# Shaping a minibinder against EspC

The site on EspC, an excreted virulence factor of the type VII (ESX) system of Nocardia, poses a problem of mixed chemistry. Its largely helical surface carries aliphatic and aromatic side chains interspersed with histidines, lysines and acids. A binder must cover the nonpolar groups without stranding the polar ones away from water.

The target sequence is: MTDFHVCPQALRMQADEIKNTATHYETSARHIGEHRMARFTLGIFGQDVANVFNDTLTDVSDKLTKGKKTIASAGDGISACAKNYENLDADYYRKFGYINEQLGY

The starting minibinder, which meets it with two helices and their connecting loop, is: ESEAKKYFKFFRKKLKDIVEILKPLVEAEKKARPNSKEAREEVIEALELLQKLAKVISKIMGDDDEESEELIKELSELIKELAA

Folding the sequences together gives this model.
């Protein structure tokens, strides 16, 4: 009765936590992109410096978007696994608490 | 020169706002179980890009610019938290 096997509820909770983290990636990428300066905010003479700043922010936003895609894909995969196990018999669901305890929930 | 400092004061303010945007993300990434090594690396690289920018600002503002040095230290701490 103490064998380790995949518990759908534990997988779903884990996927939800990962997707919440992915939301932080997305929100941060969007807000950082919004902090780029509009054209001529620093005037014609300041525009070259503003362009370097904006390019850095674009690079940062792109990296966060890539990170979001990576972690969201993992969360989607775990959610799909949980759904597959939810189509199995009820004995799997009775062991949910055991796996959650092992994962530190 | 003195005009350059005006521009870089503005950049310093925006950079501080950006660091504050990233703090909740860093906390979420630290708590995620399991987490993705690839995604964590993207956050670390993003923080390193921002730190390079903070170091440029610090050089332009001068060695006595405490706000730029504080940003560099904050970014170092965030990177260290994720790399551990």
């Amino acid at each position: 009765m103490t064998d380790f096997h995949v518990c759908p509820q534990a997988l779903r909770m884990q996927a939800d936590e990962i997707k919440n983290t992915a939301t932080h990636y997305e929100t941060s990428a969007r807000h950082i992109g919004e902090h780029r300066m509009a054209r001529f905010t620093l005037g014609i003479f300041g525009q070259d410096v503003a362009n370097v700043f904006n390019d850095t922010l674009t690079d940062v936003s792109d990296k966060l978007t890539k990170g979001k895609k990576t972690i969201a894909s993992a969360g989607d995969g775990i959610s799909a696994c949980a759904k597959n196990y939810e189509n199995l018999d009820a004995d799997y669901y009775r062991k949910f608490g055991y796996i959650n305890e092992q994962l530190g929930y | 020169e003195s005009e350059a400092k005006k521009y870089f004061k503005f950049f310093r303010k925006k950079l501080k706002d950006i660091v504050e945007i990233l703090k909740p993300l860093v906390e979420a990434e630290k708590k995620a179980r399991p987490n993705s090594k690839e995604a964590r690396e993207e956050v670390i690289e993003a923080l390193e890009l921002l730190q390079k920018l903070a170091k440029v600002i610090s050089k332009i503002m001068g060695d006595d610019d405490e706000e730029s040095e504080e940003l560099i230290k904050e970014l170092s701490e965030l990177i260290k938290e994720l790399a551990a």

Every statement about binding here is inferred from computed structures, and neither structures nor outcomes are measured. Each round alters the parent, the best design so far, and is judged against it.

## Round 1: S2N and A4R

Binder residues S2 and A4, early in helix 1, make no lasting contact with EspC. The S2N and A4R mutations boost predicted affinity. Neither new residue engages the target steadily, and although binder F10 gains target L42, the contacts offer no clear explanation. Both changes are carried forward.

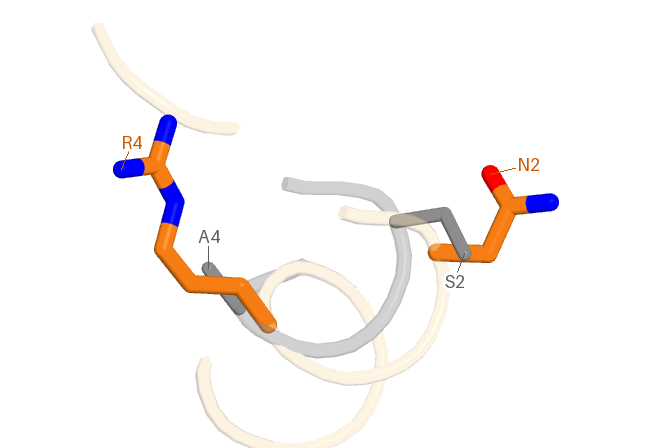
S2N and A4R, with old side chains gray and new ones orange; target residues, elsewhere blue, are too distant to appear. These views use one predicted model apiece and draw its polar contacts as dashes; only those that persist from model to model count as bonds in the text.

## Round 2: P34N and E42L

The binder's loop residue P34 touches target I18, while E42 in helix 2 forms salt bridges with target K63 and K66. The predicted outcome for P34N with E42L is a wash, and the parent stays. N34 shifts to target Q14, and the leucine still lies against both lysines, perhaps offsetting the lost charge pairing.

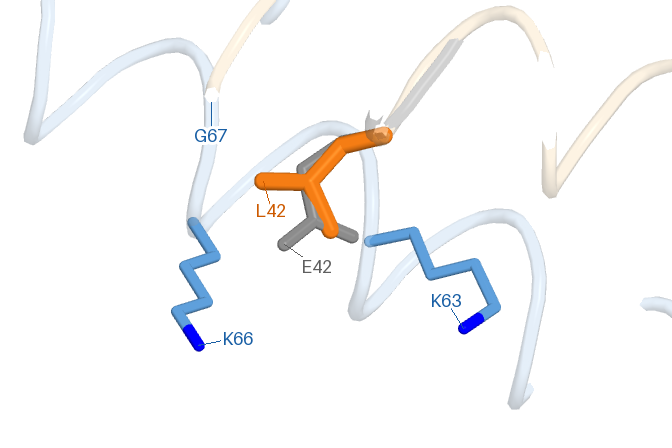
E42L beside target K63, K66 and G67.

## Round 3: F11M

In binder helix 1, F11 rests against target M37, L42, V49, A50 and F53. F11M is computed to be affinity-enhancing and enters the parent. Methionine retains only target V49 and F53, while binder L49 gains target D59. A flexible chain may fit this nonpolar patch more comfortably than a rigid ring.

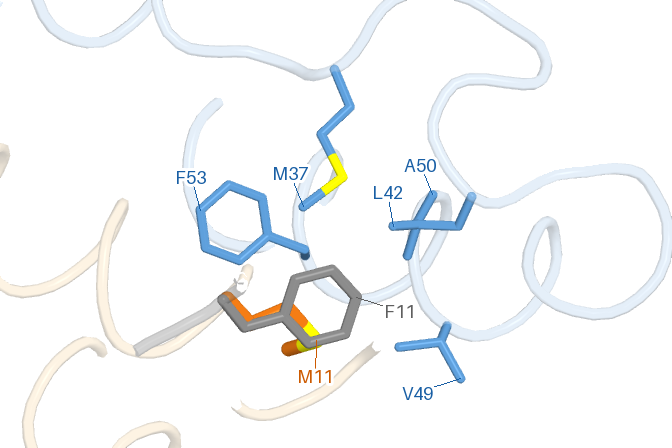
F11M among target M37, L42, V49, A50 and F53.

## Round 4: I60V

Binder I60, in helix 2, has no regular target partner. The I60V mutation is predicted to spare affinity and is not retained. Valine also stays clear of EspC, which probably explains the indifference.

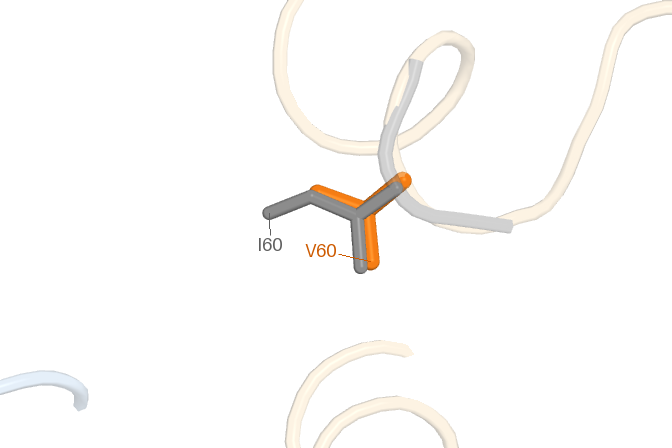
I60V, with no target residue near enough to draw.

## Round 5: Y7M and D17E

On binder helix 1, Y7 contacts target L42, F45 and G46, and D17 grazes target H35. For Y7M with D17E, the modelled result is a draw, leaving the parent unchanged. M7 meets target L42 and V49, and the new glutamate hydrogen-bonds to H35, but binder K14 loses target M37. These effects may cancel.

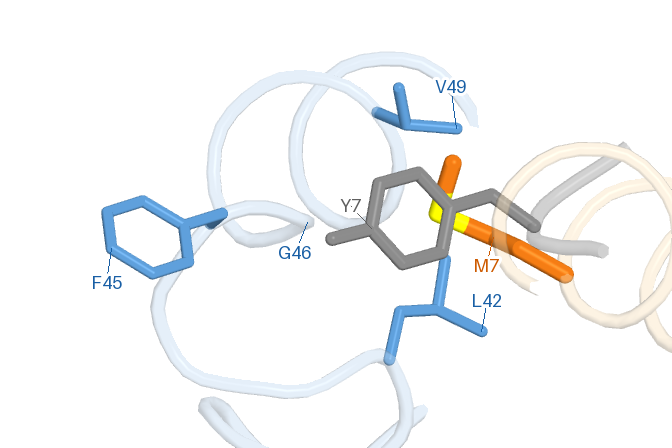
Y7M near target L42, F45, G46 and V49.

## Round 6: F10I and P24S

In the same helix, binder F10 covers target M37, T41 and L42, while P24 brushes target H24. F10I with P24S is predicted to be affinity-neutral, and neither is kept. Isoleucine only skims M37 and L42, and serine has no stable contact. New packing elsewhere, including binder L22 against target L64, may compensate.

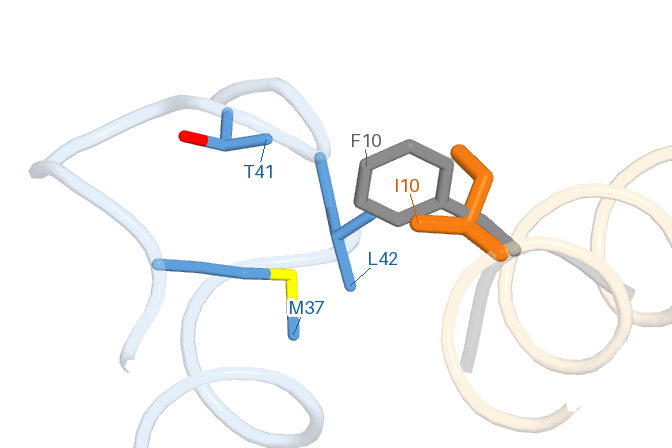
F10I beside target M37, T41 and L42.

## Round 7: A39Y and E42W

In helix 2, binder A39 hydrogen-bonds through its backbone to target Y25 and adjoins G67, T70 and I71. Binder E42 touches target K63 and G67 and pairs with K66. The A39Y and E42W mutations leave expected affinity about level, so the parent stands. The tyrosine finds no lasting partner, while tryptophan keeps the glutamate's neighbours, its broad surface possibly making up for lost polar bonds.

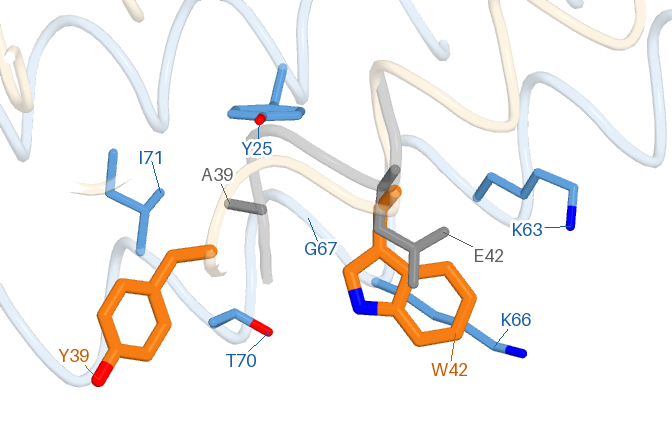
A39Y and E42W with target Y25, K63, K66, G67, T70 and I71.

## Round 8: L25F and L53P

Binder L25, in helix 1, sits among target H24, Y25 and L64, and binder L53, in helix 2, meets target F53. The computed outcome for L25F with L53P is a loss, and both are dropped. The ring adds target S28 and proline adds T56, but binder A39 loses its bond to Y25. Either crowding by phenylalanine or helix strain from proline could be responsible.

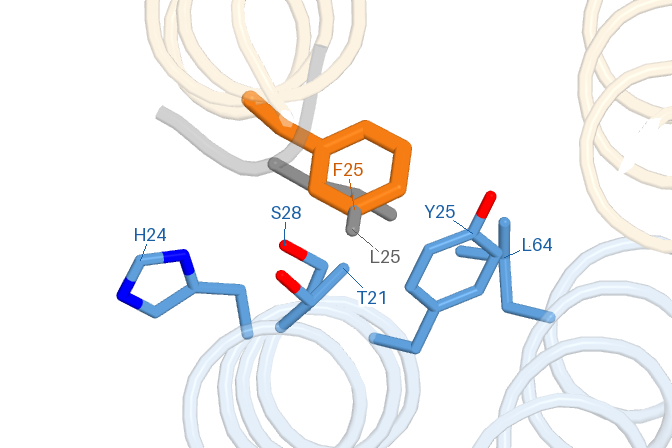
L25F among target T21, H24, Y25, S28 and L64.

## Round 9: E42V

Binder E42 lies along target K63, K66 and G67, forming a salt bridge with K66. E42V is modelled as affinity-reducing and is discarded. Valine reaches only K63. Since leucine and tryptophan are tolerated in paired changes, short reach or β-branching seems a likelier cause than lost charge alone.

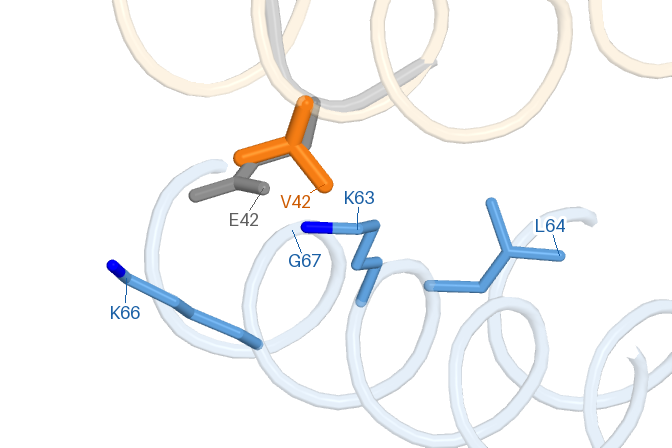
E42V near target K63, L64, K66 and G67.

## Round 10: L25K

Binder L25 presents a nonpolar surface to target H24, Y25 and L64. The L25K mutation severely compromises predicted affinity and is rejected. No reliable bound arrangement emerges, so new contacts cannot be described. The cost of burying a charge is a plausible cause.

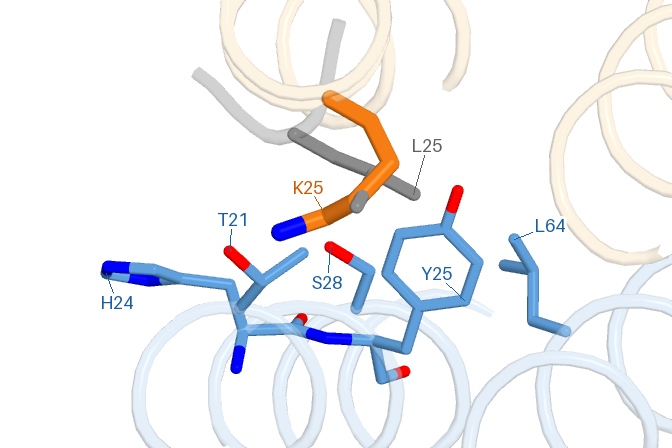
L25K with target T21, H24, Y25, S28 and L64.

## Round 11: L25I

L25I replaces the same leucine, between target H24, Y25 and L64, with its isomer. Relative to the parent, which stays, the prediction is a loss. Isoleucine keeps those partners, yet binder A28 loses target H24 and binder A39 loses its bond to Y25. Branching nearer the backbone may disturb the surrounding fit.

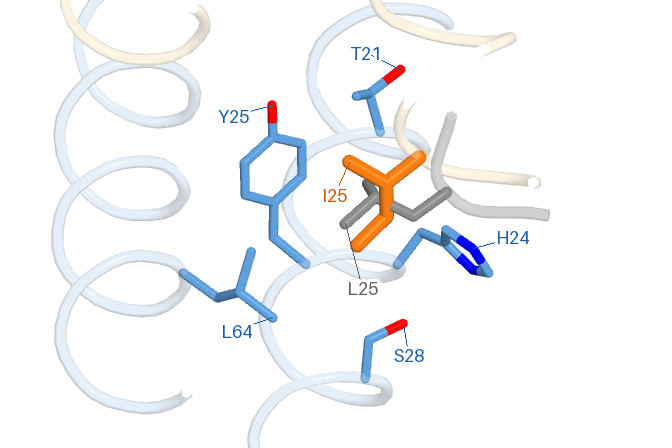
L25I beside target T21, H24, Y25, S28 and L64.

## Round 12: P34I and V56Y

Binder P34 leans on target Q14 and I18, whereas V56 in helix 2 has no persistent contact. P34I with V56Y is predicted to be affinity-enhancing, and both join the parent. Isoleucine keeps the proline's partners, and tyrosine lightly touches target V52. Binder R33 gains a backbone hydrogen bond to target E17, and binder R4 a salt bridge to target D48. A more adaptable loop may help, but neither change can be credited alone.

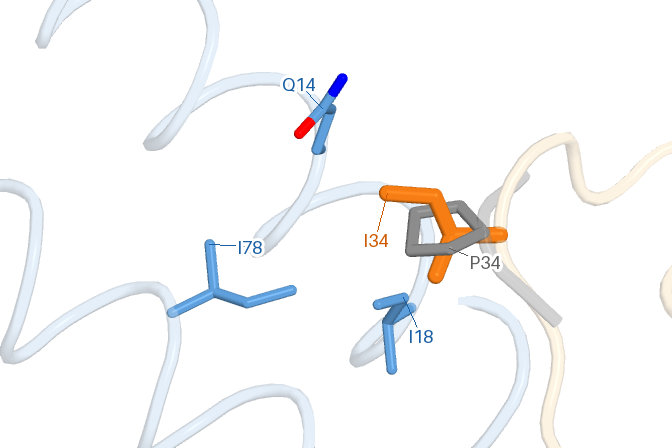
P34I near target Q14, I18 and I78.

## Round 13: A39S

Binder A39 now nestles against target Y25, G67, T70 and I71. The A39S mutation spares computed affinity and is not adopted. Serine keeps G67, T70 and the backbone bond to Y25 but loses I71, suggesting that another small residue fits adequately.

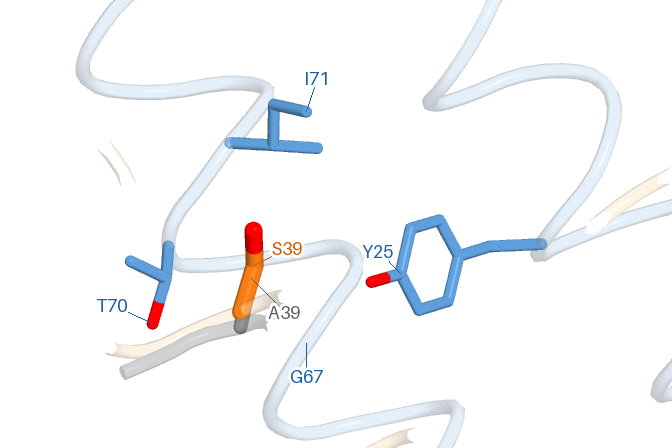
A39S among target Y25, G67, T70 and I71.

## Round 14: Y7M and F10E

Binder Y7 spans target L42, F45, G46 and V49, and binder F10 covers target M37, T41 and L42. The expected outcome for Y7M with F10E is a loss, so neither is kept. Methionine gives up F45, glutamate retains only M37, and binder R4 loses its salt bridge. Because Y7M is tolerated in an earlier pairing, suspicion falls on the charge beside a nonpolar patch, though it is not isolated.

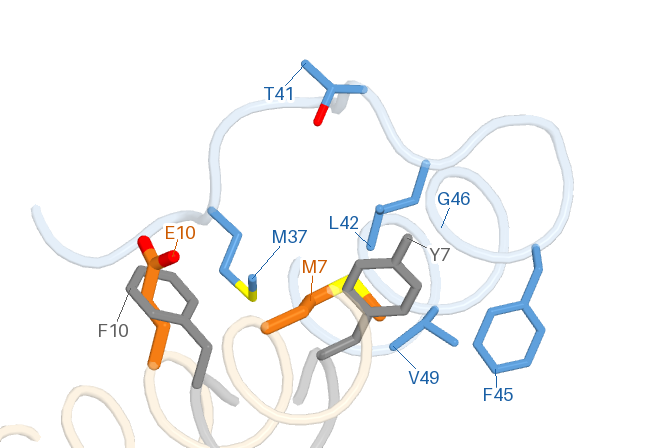
Y7M and F10E with target M37, T41, L42, F45, G46 and V49.

## Round 15: A39F and E45I

On binder helix 2, A39 adjoins target Y25, G67, T70 and I71, and E45 forms a salt bridge with target K63. A39F with E45I is computed to be affinity-reducing, and the parent remains. F39 keeps the backbone bond to Y25 and lies against target T70 and A74, while isoleucine touches K63 without pairing. Added bulk, lost charge or both may account for the decline.

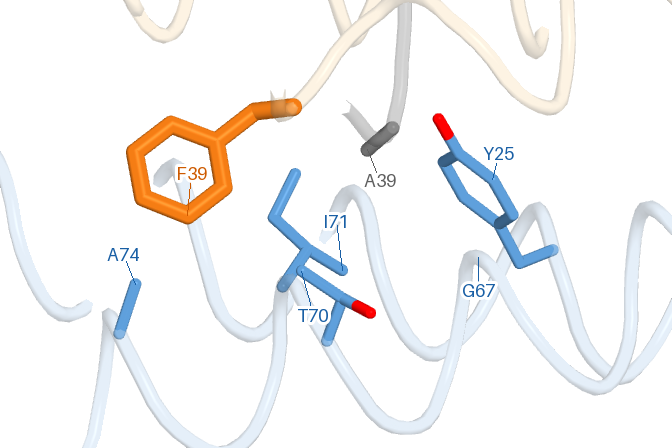
A39F near target Y25, G67, T70, I71 and A74.

## Round 16: F8I and A39E

Binder F8, in helix 1, contacts target V49, while A39 faces target Y25, G67, T70 and I71. The F8I and A39E mutations compromise modelled affinity and are set aside. Isoleucine loses V49, and binder Y7 loses target F45 and V49. Glutamate preserves the alanine's contacts, so thinner helix 1 packing or a partly buried charge may be at fault.

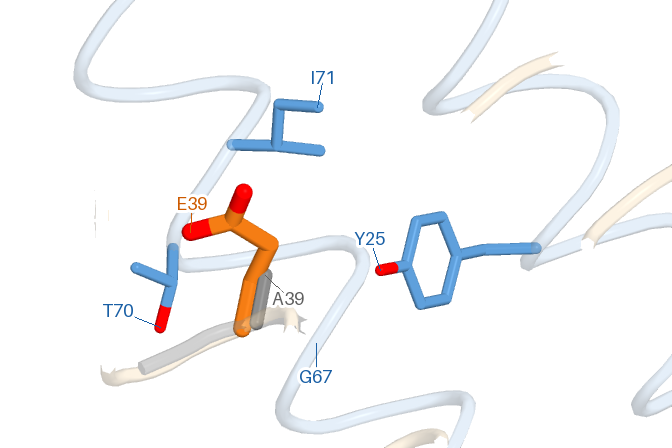
A39E beside target Y25, G67, T70 and I71.

## Round 17: Y7F and E42F

Binder Y7 touches target L42, F45, G46 and V49, and binder E42 pairs with target K63 and K66. The predicted result for Y7F with E42F is a loss, and neither is retained. F7 trades target F45 for M37 and T41, while binder F10 loses T41 and L42. F42 keeps its neighbours without the salt bridges. Competition between the helix 1 rings or lost charge pairing could explain this.

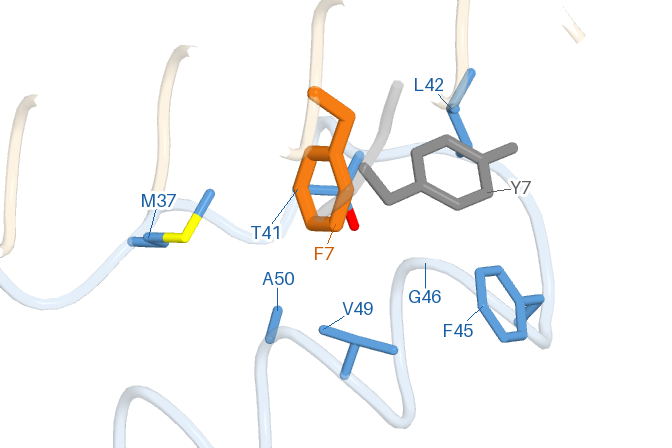
Y7F among target M37, T41, L42, F45, G46, V49 and A50.

## The design with S2N, A4R, F11M, P34I and V56Y

The best design overall comes from round 12 and is predicted to bind far better than the start.

Its sequence is: ENERKKYFKFMRKKLKDIVEILKPLVEAEKKARINSKEAREEVIEALELLQKLAKYISKIMGDDDEESEELIKELSELIKELAA

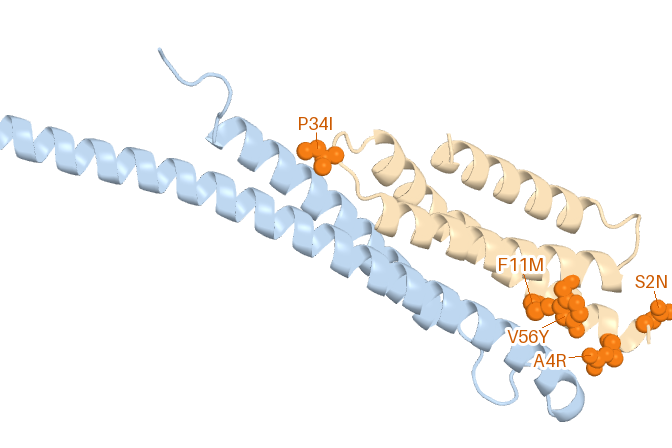
The final complex, with the target pale blue, the binder pale orange and side chains that differ from the start as orange spheres.

The predictions favor a nonpolar binder face with polar partners at its edges. The clearest preference is for leucine at binder position 25, against target H24, Y25 and L64, where isoleucine is predicted to bind worse and lysine far worse. Methionine is favored over phenylalanine at binder position 11, beside an aromatic group of Y7, F8 and F10. Binder I18, I21, L22, L49 and L50 extend the modelled face, although they are untested.

In the binder's loop and helix 2, the predictions favor I34 together with Y56, accept alanine or serine at 39, and support keeping E42 and E45 opposite the target's lysines. They argue against valine at 42 and, less certainly because the evidence comes from paired changes, against acids at 10 or 39, removal of the ring at 8, and proline within helix 2.